# Mutating a nanobody against bacterial dUTP diphosphatase

Target, bacterial dUTP diphosphatase: MKTRGFEVVSMYGTAGIYLPERKTGASTGYDFAAAESVEIAPGEGALVPTGVKAYMQPDEVLLIYIRSSTALKKHLMLLNSVGVIDADYYGNAENEGHIYIPLYNYGKKPVCIAVGERIAQGIFTHYLTVDGDTAGRGGKRTGGFGSTGNL

Starting nanobody (VHH): EVQLVESGGGVVQPGGSLRLSCAASGFSIRDYLMYWYRQAAGIERELIASIIGRGTTLYVDSVKGRFTISRDNSENTMYLQMNSLRAEDTGLYYCARAEFDYSIMRPTVDYWGQGTLVTVSS

Here is the predicted structure of the unmutated complex.
């Protein structure tokens, strides 16, 4: 029975991927490591593959935050402030639910992220829904160009 | 109009090589995540290779070391070099375009090619 956890995606079966771990027994965040080395130029963003997917209960969400050492020492931030990983991403048909960390370099020098370097932390939590929630009834909007949400 | 057109499929003997092409129009391939999928008979499509960001490439274990994804931005074309082909590589090969959707924290495929058939048989 799977309640909540991390698995390596099939694209990294032999790659030696670190599964996210809590640093201490009292810390809440699970540390995500980079699966590939990535260089990020000043003022630019990059997607950092983690090699992992996450499973959880339908009423849970995985929230991804920047690690404080990454923010302060490497001058990196999450492009979207907080990553929201839904339960239905795990095992999706398109990419198996592979989690990427979108980082932005707010510093003035290029930053290199090494394989295995911890760059983000995740916390599982419950989420609540509103009265009359209809998320399970409607189809997704498709067609046109709808997903230009970065502006 | 966005289009993806695959080519380069054919019949090849085990151990042989093929190079697939995915010619893109209506957008610049350097700005998107680009994928190769394959579909064997009776099986769902599987992602086998991707090129993301500044050229980071990812492969499933079954093709790692044998297949190489690449792109030529001046020709707006992505390639899949397939070496040491095996019978289990037989199938339809699709290229796809994806964009990272920050609101749901995942890449989302929005365009597919029509597919090109690769048959590996003696």
């Amino acid at each position: 029975m799977k309640t909540r956890g991390f698995e390596v995606v099939s694209m990294y079966g032999t790659a030696g991927i670190y599964l996210p771990e809590r640093k201490t027994g009292a810390s809440t965040g699970y540390d995500f490591a980079a699966a590939e080395s990535v260089e990020i130029a000043p003022g630019e963003g990059a997607l950092v593959p983690t090699g992992v997917k996450a499973y959880m209960q339908p009423d849970e969400v995985l929230l991804i935050y920047i690690r404080s050492s990454t923010a302060l020492k490497k001058h990196l931030m999450l492009l979207n402030s907080v990553g929201v990983i839904d339960a239905d991403y795990y095992g999706n048909a398109e990419n198996e639910g592979h989690i990427y960390i979108p980082l932005y370099n707010y510093g003035k020098k290029p930053v290199c992220i090494a394989v295995g370097e911890r760059i983000a932390q995740g916390i599982f939590t419950h989420y609540l829904t509103v009265d009359g929630d209809t998320a399970g009834r409607g189809g997704k909007r498709t067609g046109g160009f709808g997903s230009t949400g970065n502006l | 109009e966005v289009q993806l057109v695959e080519s380069g499929g054919g019949v090849v003997q085990p151990g042989g090589s093929l190079r697939l092409s995915c010619a893109a129009s209506g957008f610049s391939i350097r700005d998107y995540l680009m994928y190769w999928y394959r579909q064997a008979a009776g099986i769902e499509r599987e992602l086998i290779a991707s090129i993301i960001g500044r050229g980071t490439t990812l492969y499933v274990d079954s093709v790692k070391g044998r297949f190489t994804i690449s792109r030529d931005n001046s020709e707006n074309t992505m390639y899949l070099q397939m070496n040491s082909l095996r019978a289990e590589d037989t199938g339809l090969y699709y290229c796809a375009r994806a964009e990272f959707d920050y609101s749901i924290m995942r890449p989302t495929v929005d365009y597919w090619g029509q597919g090109t058939l690769v048959t590996v048989s003696s």

All structures and binding outcomes here come from computation, not measurement. Numbering is sequential along each chain, with no antibody scheme applied.

The site consists largely of target strands, with nonpolar and aromatic residues (L47, I64, V84, I85, Y100, P102) accompanied by acidic ones (E36, E44, D88, E94). The binder's CDR3 covers much of the nonpolar surface and reaches target D88 and E94. CDR2 meets target E36, E44 and Y100, and the framework rests against target M11, E94 and N95.

Each mutant is made from, and compared with, the best design so far, which I call the baseline.

## Y59->F + E99->F + M105->I + Y111->F

With these four mutations, the predicted association with the target deteriorates sharply. Binder M105 originally nestles among target I64, G83, V84, I85 and P102, whereas binder Y59 only grazes target M11, and binder E99 and Y111 have no lasting contacts. The mutant has no reliable pose. Position 105 is the natural suspect, but this combination cannot assign blame, and the starting design remains the baseline.

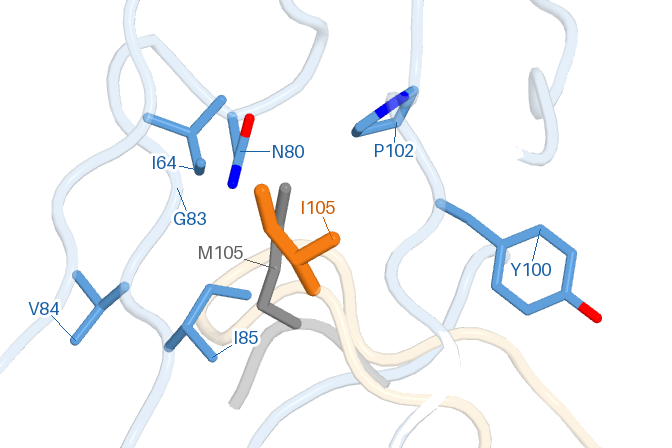
Binder M105->I, with the old side chain gray, the new one orange, and target residues including I64, V84 and I85 blue. These views use one predicted model apiece and draw its polar contacts as dashes; the description keeps to bonds found in a majority of the models.

## S103->D

Once S103->D is in place, binding is expected to increase relative to the baseline. This CDR3 serine has no consistent partner, and the aspartate merely brushes target V84, while binder Y37 stops packing against target E94. The contacts don't explain the gain. D103 is carried forward.

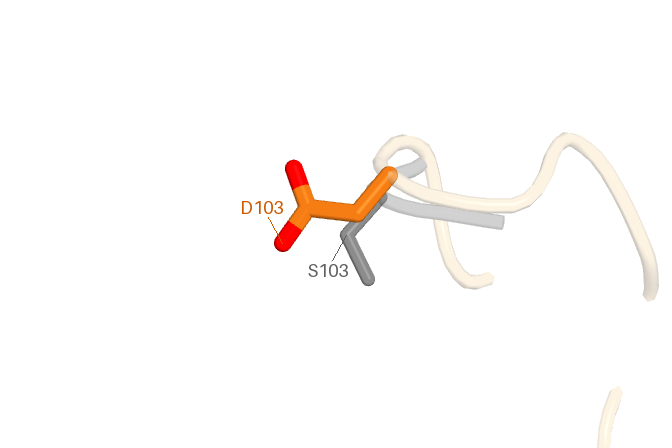
Binder S103->D, with no target residue near enough to draw.

## R106->E

Here's my read on R106->E: a large predicted loss in affinity. In CDR3, R106 forms a salt bridge with target D88 and leans on target Y89, though it also lies near the like charge of target R141. With glutamate, the binder finds no convincing placement. Putting an acid opposite D88 probably costs much more than any attraction to R141 repays.

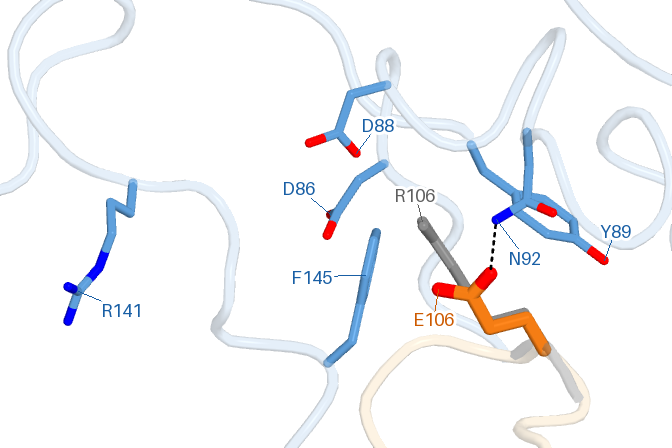
Binder R106->E beside target D86, D88, Y89 and R141.

## R106->G

In the computational screen, R106->G is predicted to weaken binding greatly. Glycine has no side chain to pair with target D88 or cover target Y89, and no dependable pose emerges. Since glycine adds no repelling charge, I infer that arginine's own interactions matter.

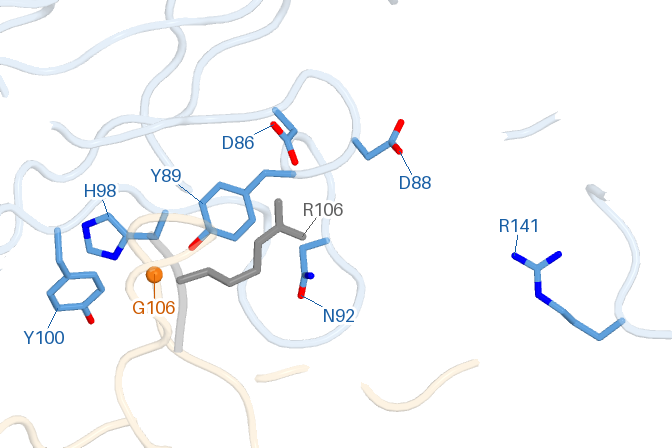
Binder R106->G among target D88, Y89, N92 and Y100.

## Y102->K

With Y102->K, the modelled association deteriorates badly. This CDR3 tyrosine lies against target L79, N80 and P102, and its backbone hydrogen-bonds to N80. The lysine mutant cannot be placed with confidence. A flexible, charged chain is plausibly a poor substitute for a broad ring on this partly nonpolar surface.

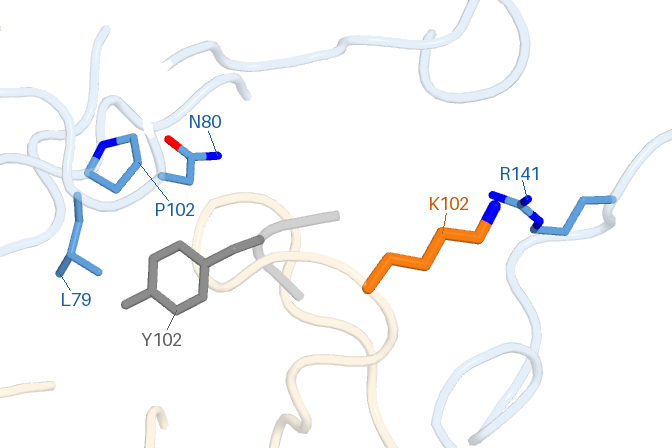
Binder Y102->K laid onto the earlier design's pose, near target L79, N80, P102 and R141.

## P107->I

Once P107->I is made, binding is expected to fall far below the baseline. Both side chains contact target Y100, and binder R106 even adds a salt bridge to target D86, so the contacts don't account for the drop. One possibility is that proline's restricted backbone helps hold CDR3 in shape.

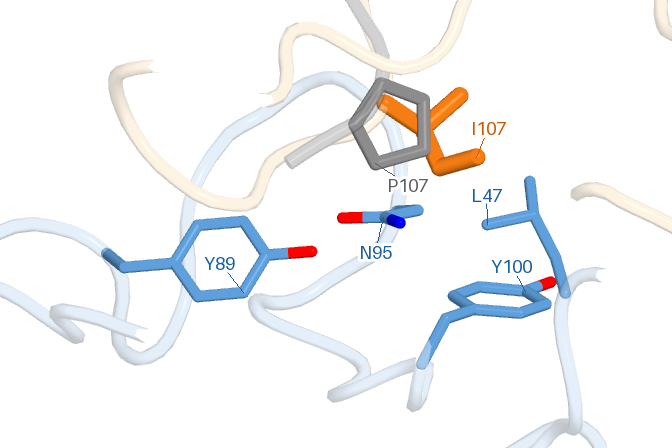
Binder P107->I with target L47, Y89, N95 and Y100.

## M105->I

My read on M105->I alone is a large loss in predicted affinity. Methionine's fit among target I64, G83, V84, I85 and P102 gives way to an uncertain pose. Isoleucine is also hydrophobic, but it is shorter and branches next to the backbone, so reach and shape probably matter here. This mutation could suffice to explain the first mutant, although that doesn't clear its companions.

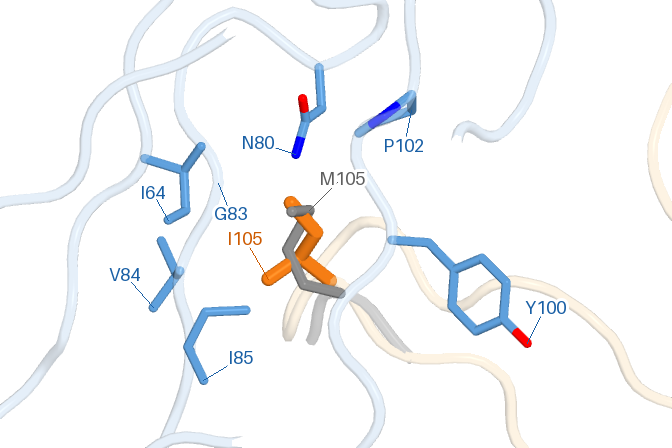
Binder M105->I against target I64, G83, V84, I85 and P102.

## T57->I

The screen predicts that T57->I strengthens binding. The CDR2 threonine skims target E36, while isoleucine has no persistent contact. Its binder neighbour T56 now reaches target P49, so the benefit may be indirect, through a small loop adjustment. I57 joins D103 in the baseline.

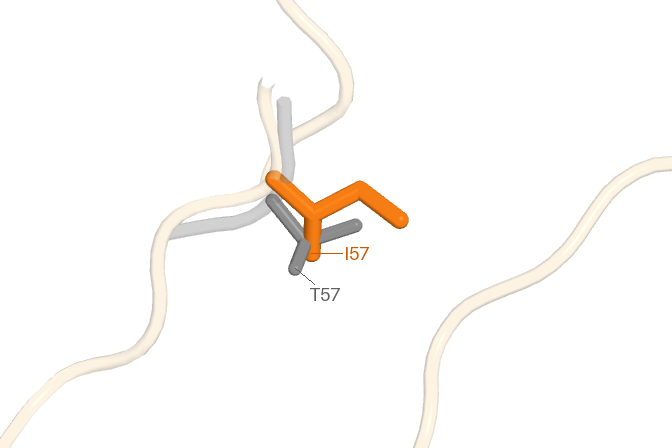
Binder T57->I, with no target residue within drawing distance.

## S28->T + G53->N + I57->T + I104->T

With this set, the computed association improves. In CDR2, G53 has no regular partner, but N53 settles against target A46 and L47 and hydrogen-bonds to the latter's backbone. An amide suits a strand with backbone groups available, making this an appealing explanation, though no mutant isolates it.

Binder position 28, in CDR1, makes no stable contact either way. Position 104 exchanges packing against target R141 for a faint touch on target V84. Position 57 reverts to threonine, again skimming target E36, and binder T56 loses target P49. The baseline now carries T28, N53, D103 and T104.

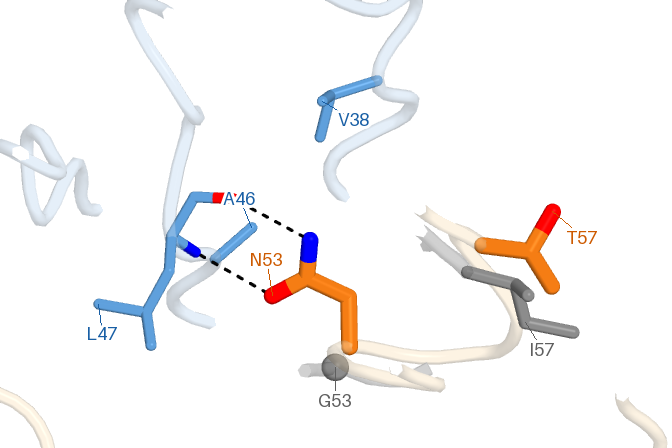
Binder G53->N + I57->T with target V38, A46 and L47.

## R106->G on the updated baseline

Once R106->G enters this background, binding is expected to decrease steeply. The salt bridge to target D88 disappears, leaving only glancing contact with target Y89, N95, H98 and Y100. Binder T104 picks up target Y89, and the backbones of binder M105 and P107 gain hydrogen bonds to target Y100 and N95, respectively. However, binder R54 loses its salt bridge to target E44, and M105 loses target V84. The rearrangement apparently cannot replace the arginine.

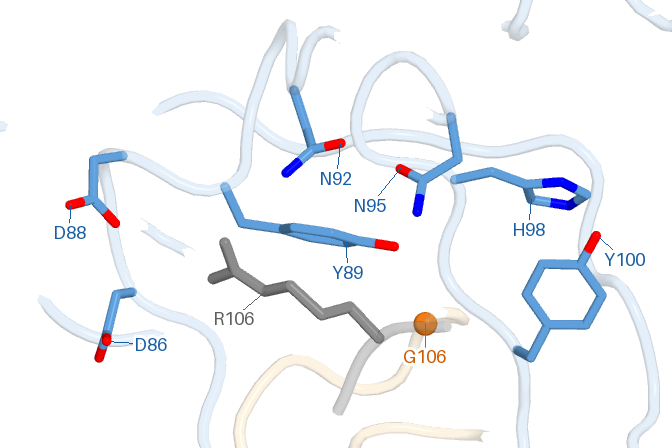
Binder R106->G near target D88, Y89, N95, H98 and Y100.

## T57->Y + F100->R + D101->S + V109->R

Here's my read on this combination: a major loss in computed affinity. Binder F100 normally covers target L47, Y100 and P102, while binder V109 meets target E94 through packing and a backbone hydrogen bond. Neither arginine keeps a steady contact, and binder Y57 and S101 offer none. Binder Y102 also lets go of target N80 and P102.

New contacts with target P49, I101 and D86 don't compensate. Replacing nonpolar CDR3 side chains with long charged ones is a likely cause, but the individual effects are unresolved.

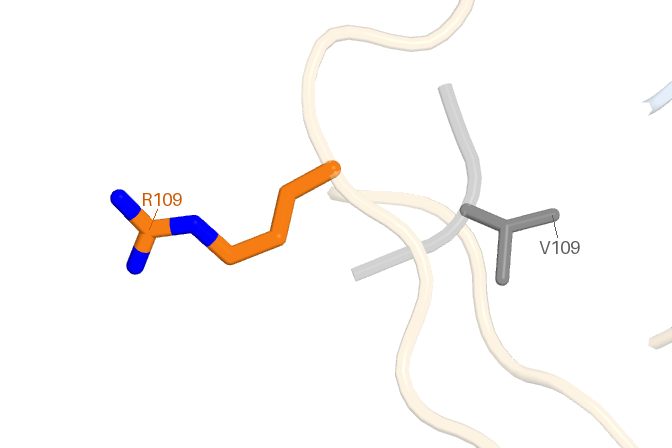
Binder V109->R, with the old binder laid onto the new pose and no target residue close enough to show.

## T56->V

In the screen, T56->V is predicted to leave binding essentially unchanged. Both CDR2 side chains rest against target E36. They have similar shapes, so the hydroxyl seems to contribute little. The baseline keeps threonine.

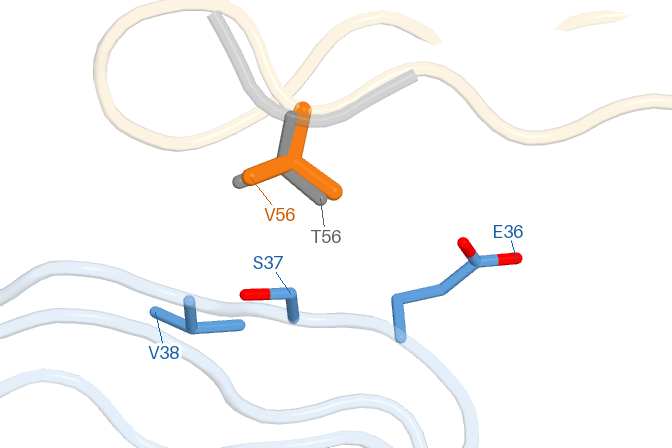
Binder T56->V alongside target E36, S37 and V38.

## T104->V

With T104->V, the predicted association seems to hold. Threonine lightly touches target V84, while valine packs against target R141, as isoleucine does in the earlier baseline. This CDR3 position appears to accept either a polar or a nonpolar small side chain. T104 stays.

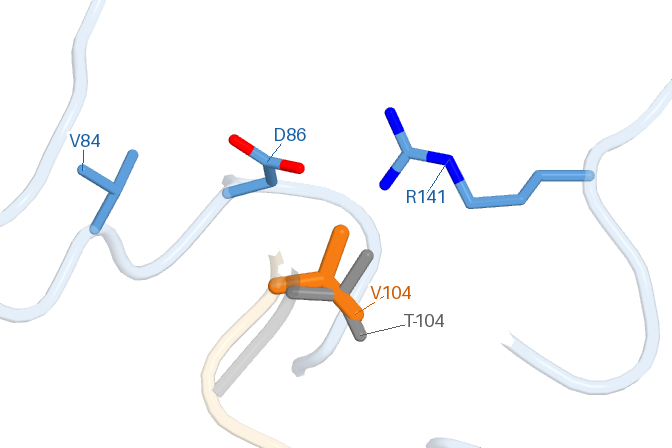
Binder T104->V near target V84, D86 and R141.

## P107->M

Once P107->M is introduced, binding is expected to decrease. Methionine keeps target Y100 and reaches target L47, and binder R106 gains a salt bridge to target D86. Meanwhile, binder F100 loses target Y100, and binder V109 loses its backbone hydrogen bond to target E94. Together with the isoleucine result, this suggests that proline supports the loop's geometry in a way that extra hydrophobic bulk cannot.

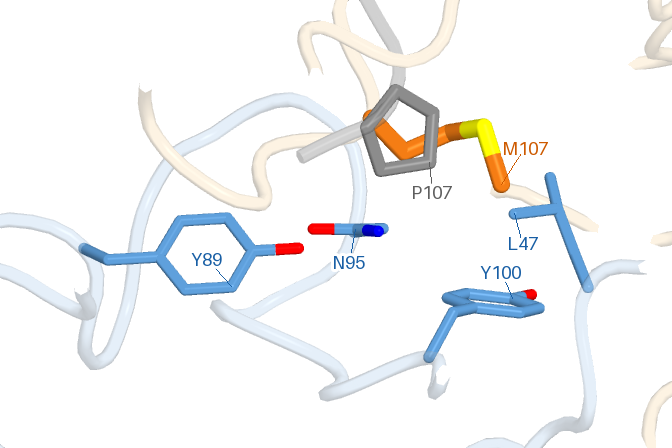
Binder P107->M beside target L47, Y89, N95 and Y100.

## M105->H

My read on M105->H is a loss in modelled affinity. Histidine retains target G83, I85 and P102 and hydrogen-bonds to target N80 and the backbone of target Y100, while binder R106 again gains target D86. But the packing against target I64 and V84 is gone. The added polar contacts seem to be worth less than methionine's flexible, nonpolar fit.

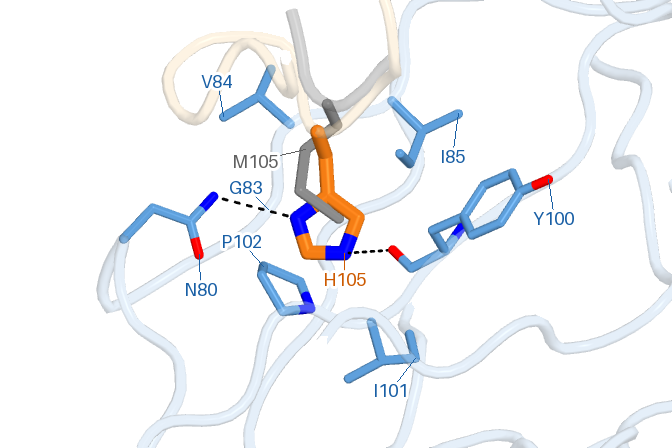
Binder M105->H among target N80, G83, V84, I85, Y100 and P102.

## I52->Y

The screen predicts weaker binding for I52->Y. This CDR2 position keeps target Y100 and adds target L47, but binder N53 loses its own packing on that leucine. The larger ring probably crowds its neighbour, so I52 stays.

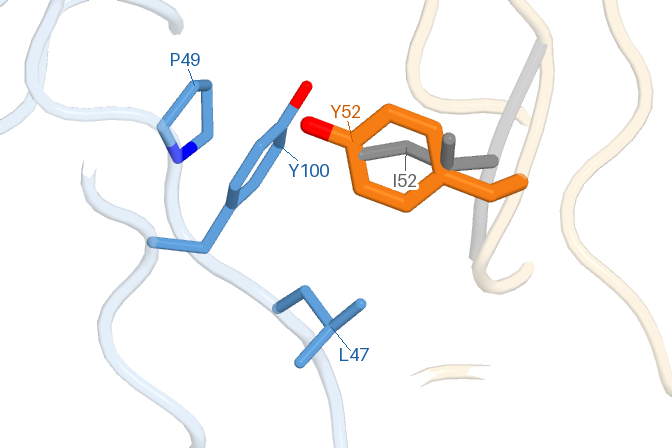
Binder I52->Y with target L47, P49 and Y100.

## The resulting design

The best design overall is S28->T + G53->N + S103->D + I104->T, which is predicted to bind far better than the start and has a confidently modelled interface.

Its sequence: EVQLVESGGGVVQPGGSLRLSCAASGFTIRDYLMYWYRQAAGIERELIASIINRGTTLYVDSVKGRFTISRDNSENTMYLQMNSLRAEDTGLYYCARAEFDYDTMRPTVDYWGQGTLVTVSS

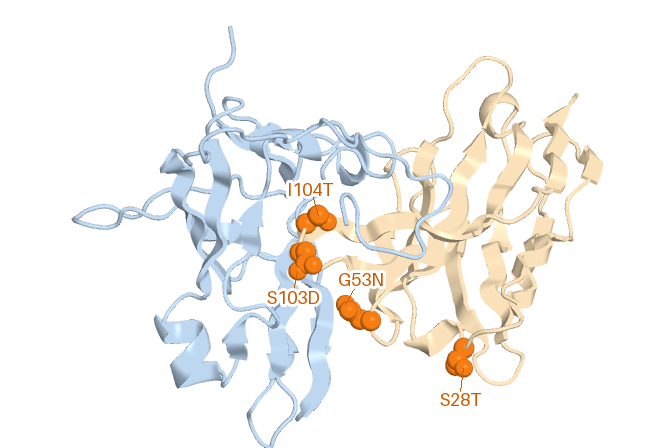
The whole final complex, with the target pale blue, the binder pale orange and side chains that differ from the start as orange spheres.

## What this target wants from a binder

The predictions favor an interface carried by CDR3. They prefer flexible, nonpolar methionine at 105 against target I64, V84 and I85, arginine at 106 for target D88 and Y89, proline at 107 against target Y100, and tyrosine at 102 over target L79 and N80. Aromatic F100 and nonpolar V109 in the binder also look worth keeping, though they are only changed together.

In CDR2, the favored design has compact I52 on target Y100, N53 bonding to the backbone of target L47, and R54 paired with target E44. The support for N53 comes from a combined mutant, and that for R54 from contacts alone. Binder D103 is favored for unclear reasons, while positions 56 and 104 accept threonine or valine.

The predictions argue against isoleucine or histidine at 105, removing or reversing the charge at 106, lysine at 102, larger hydrophobic residues at 107 and a bulky ring at 52. When a mutation adds a contact, check what its neighbours give up, because several mutants here gain contacts and still lose predicted affinity.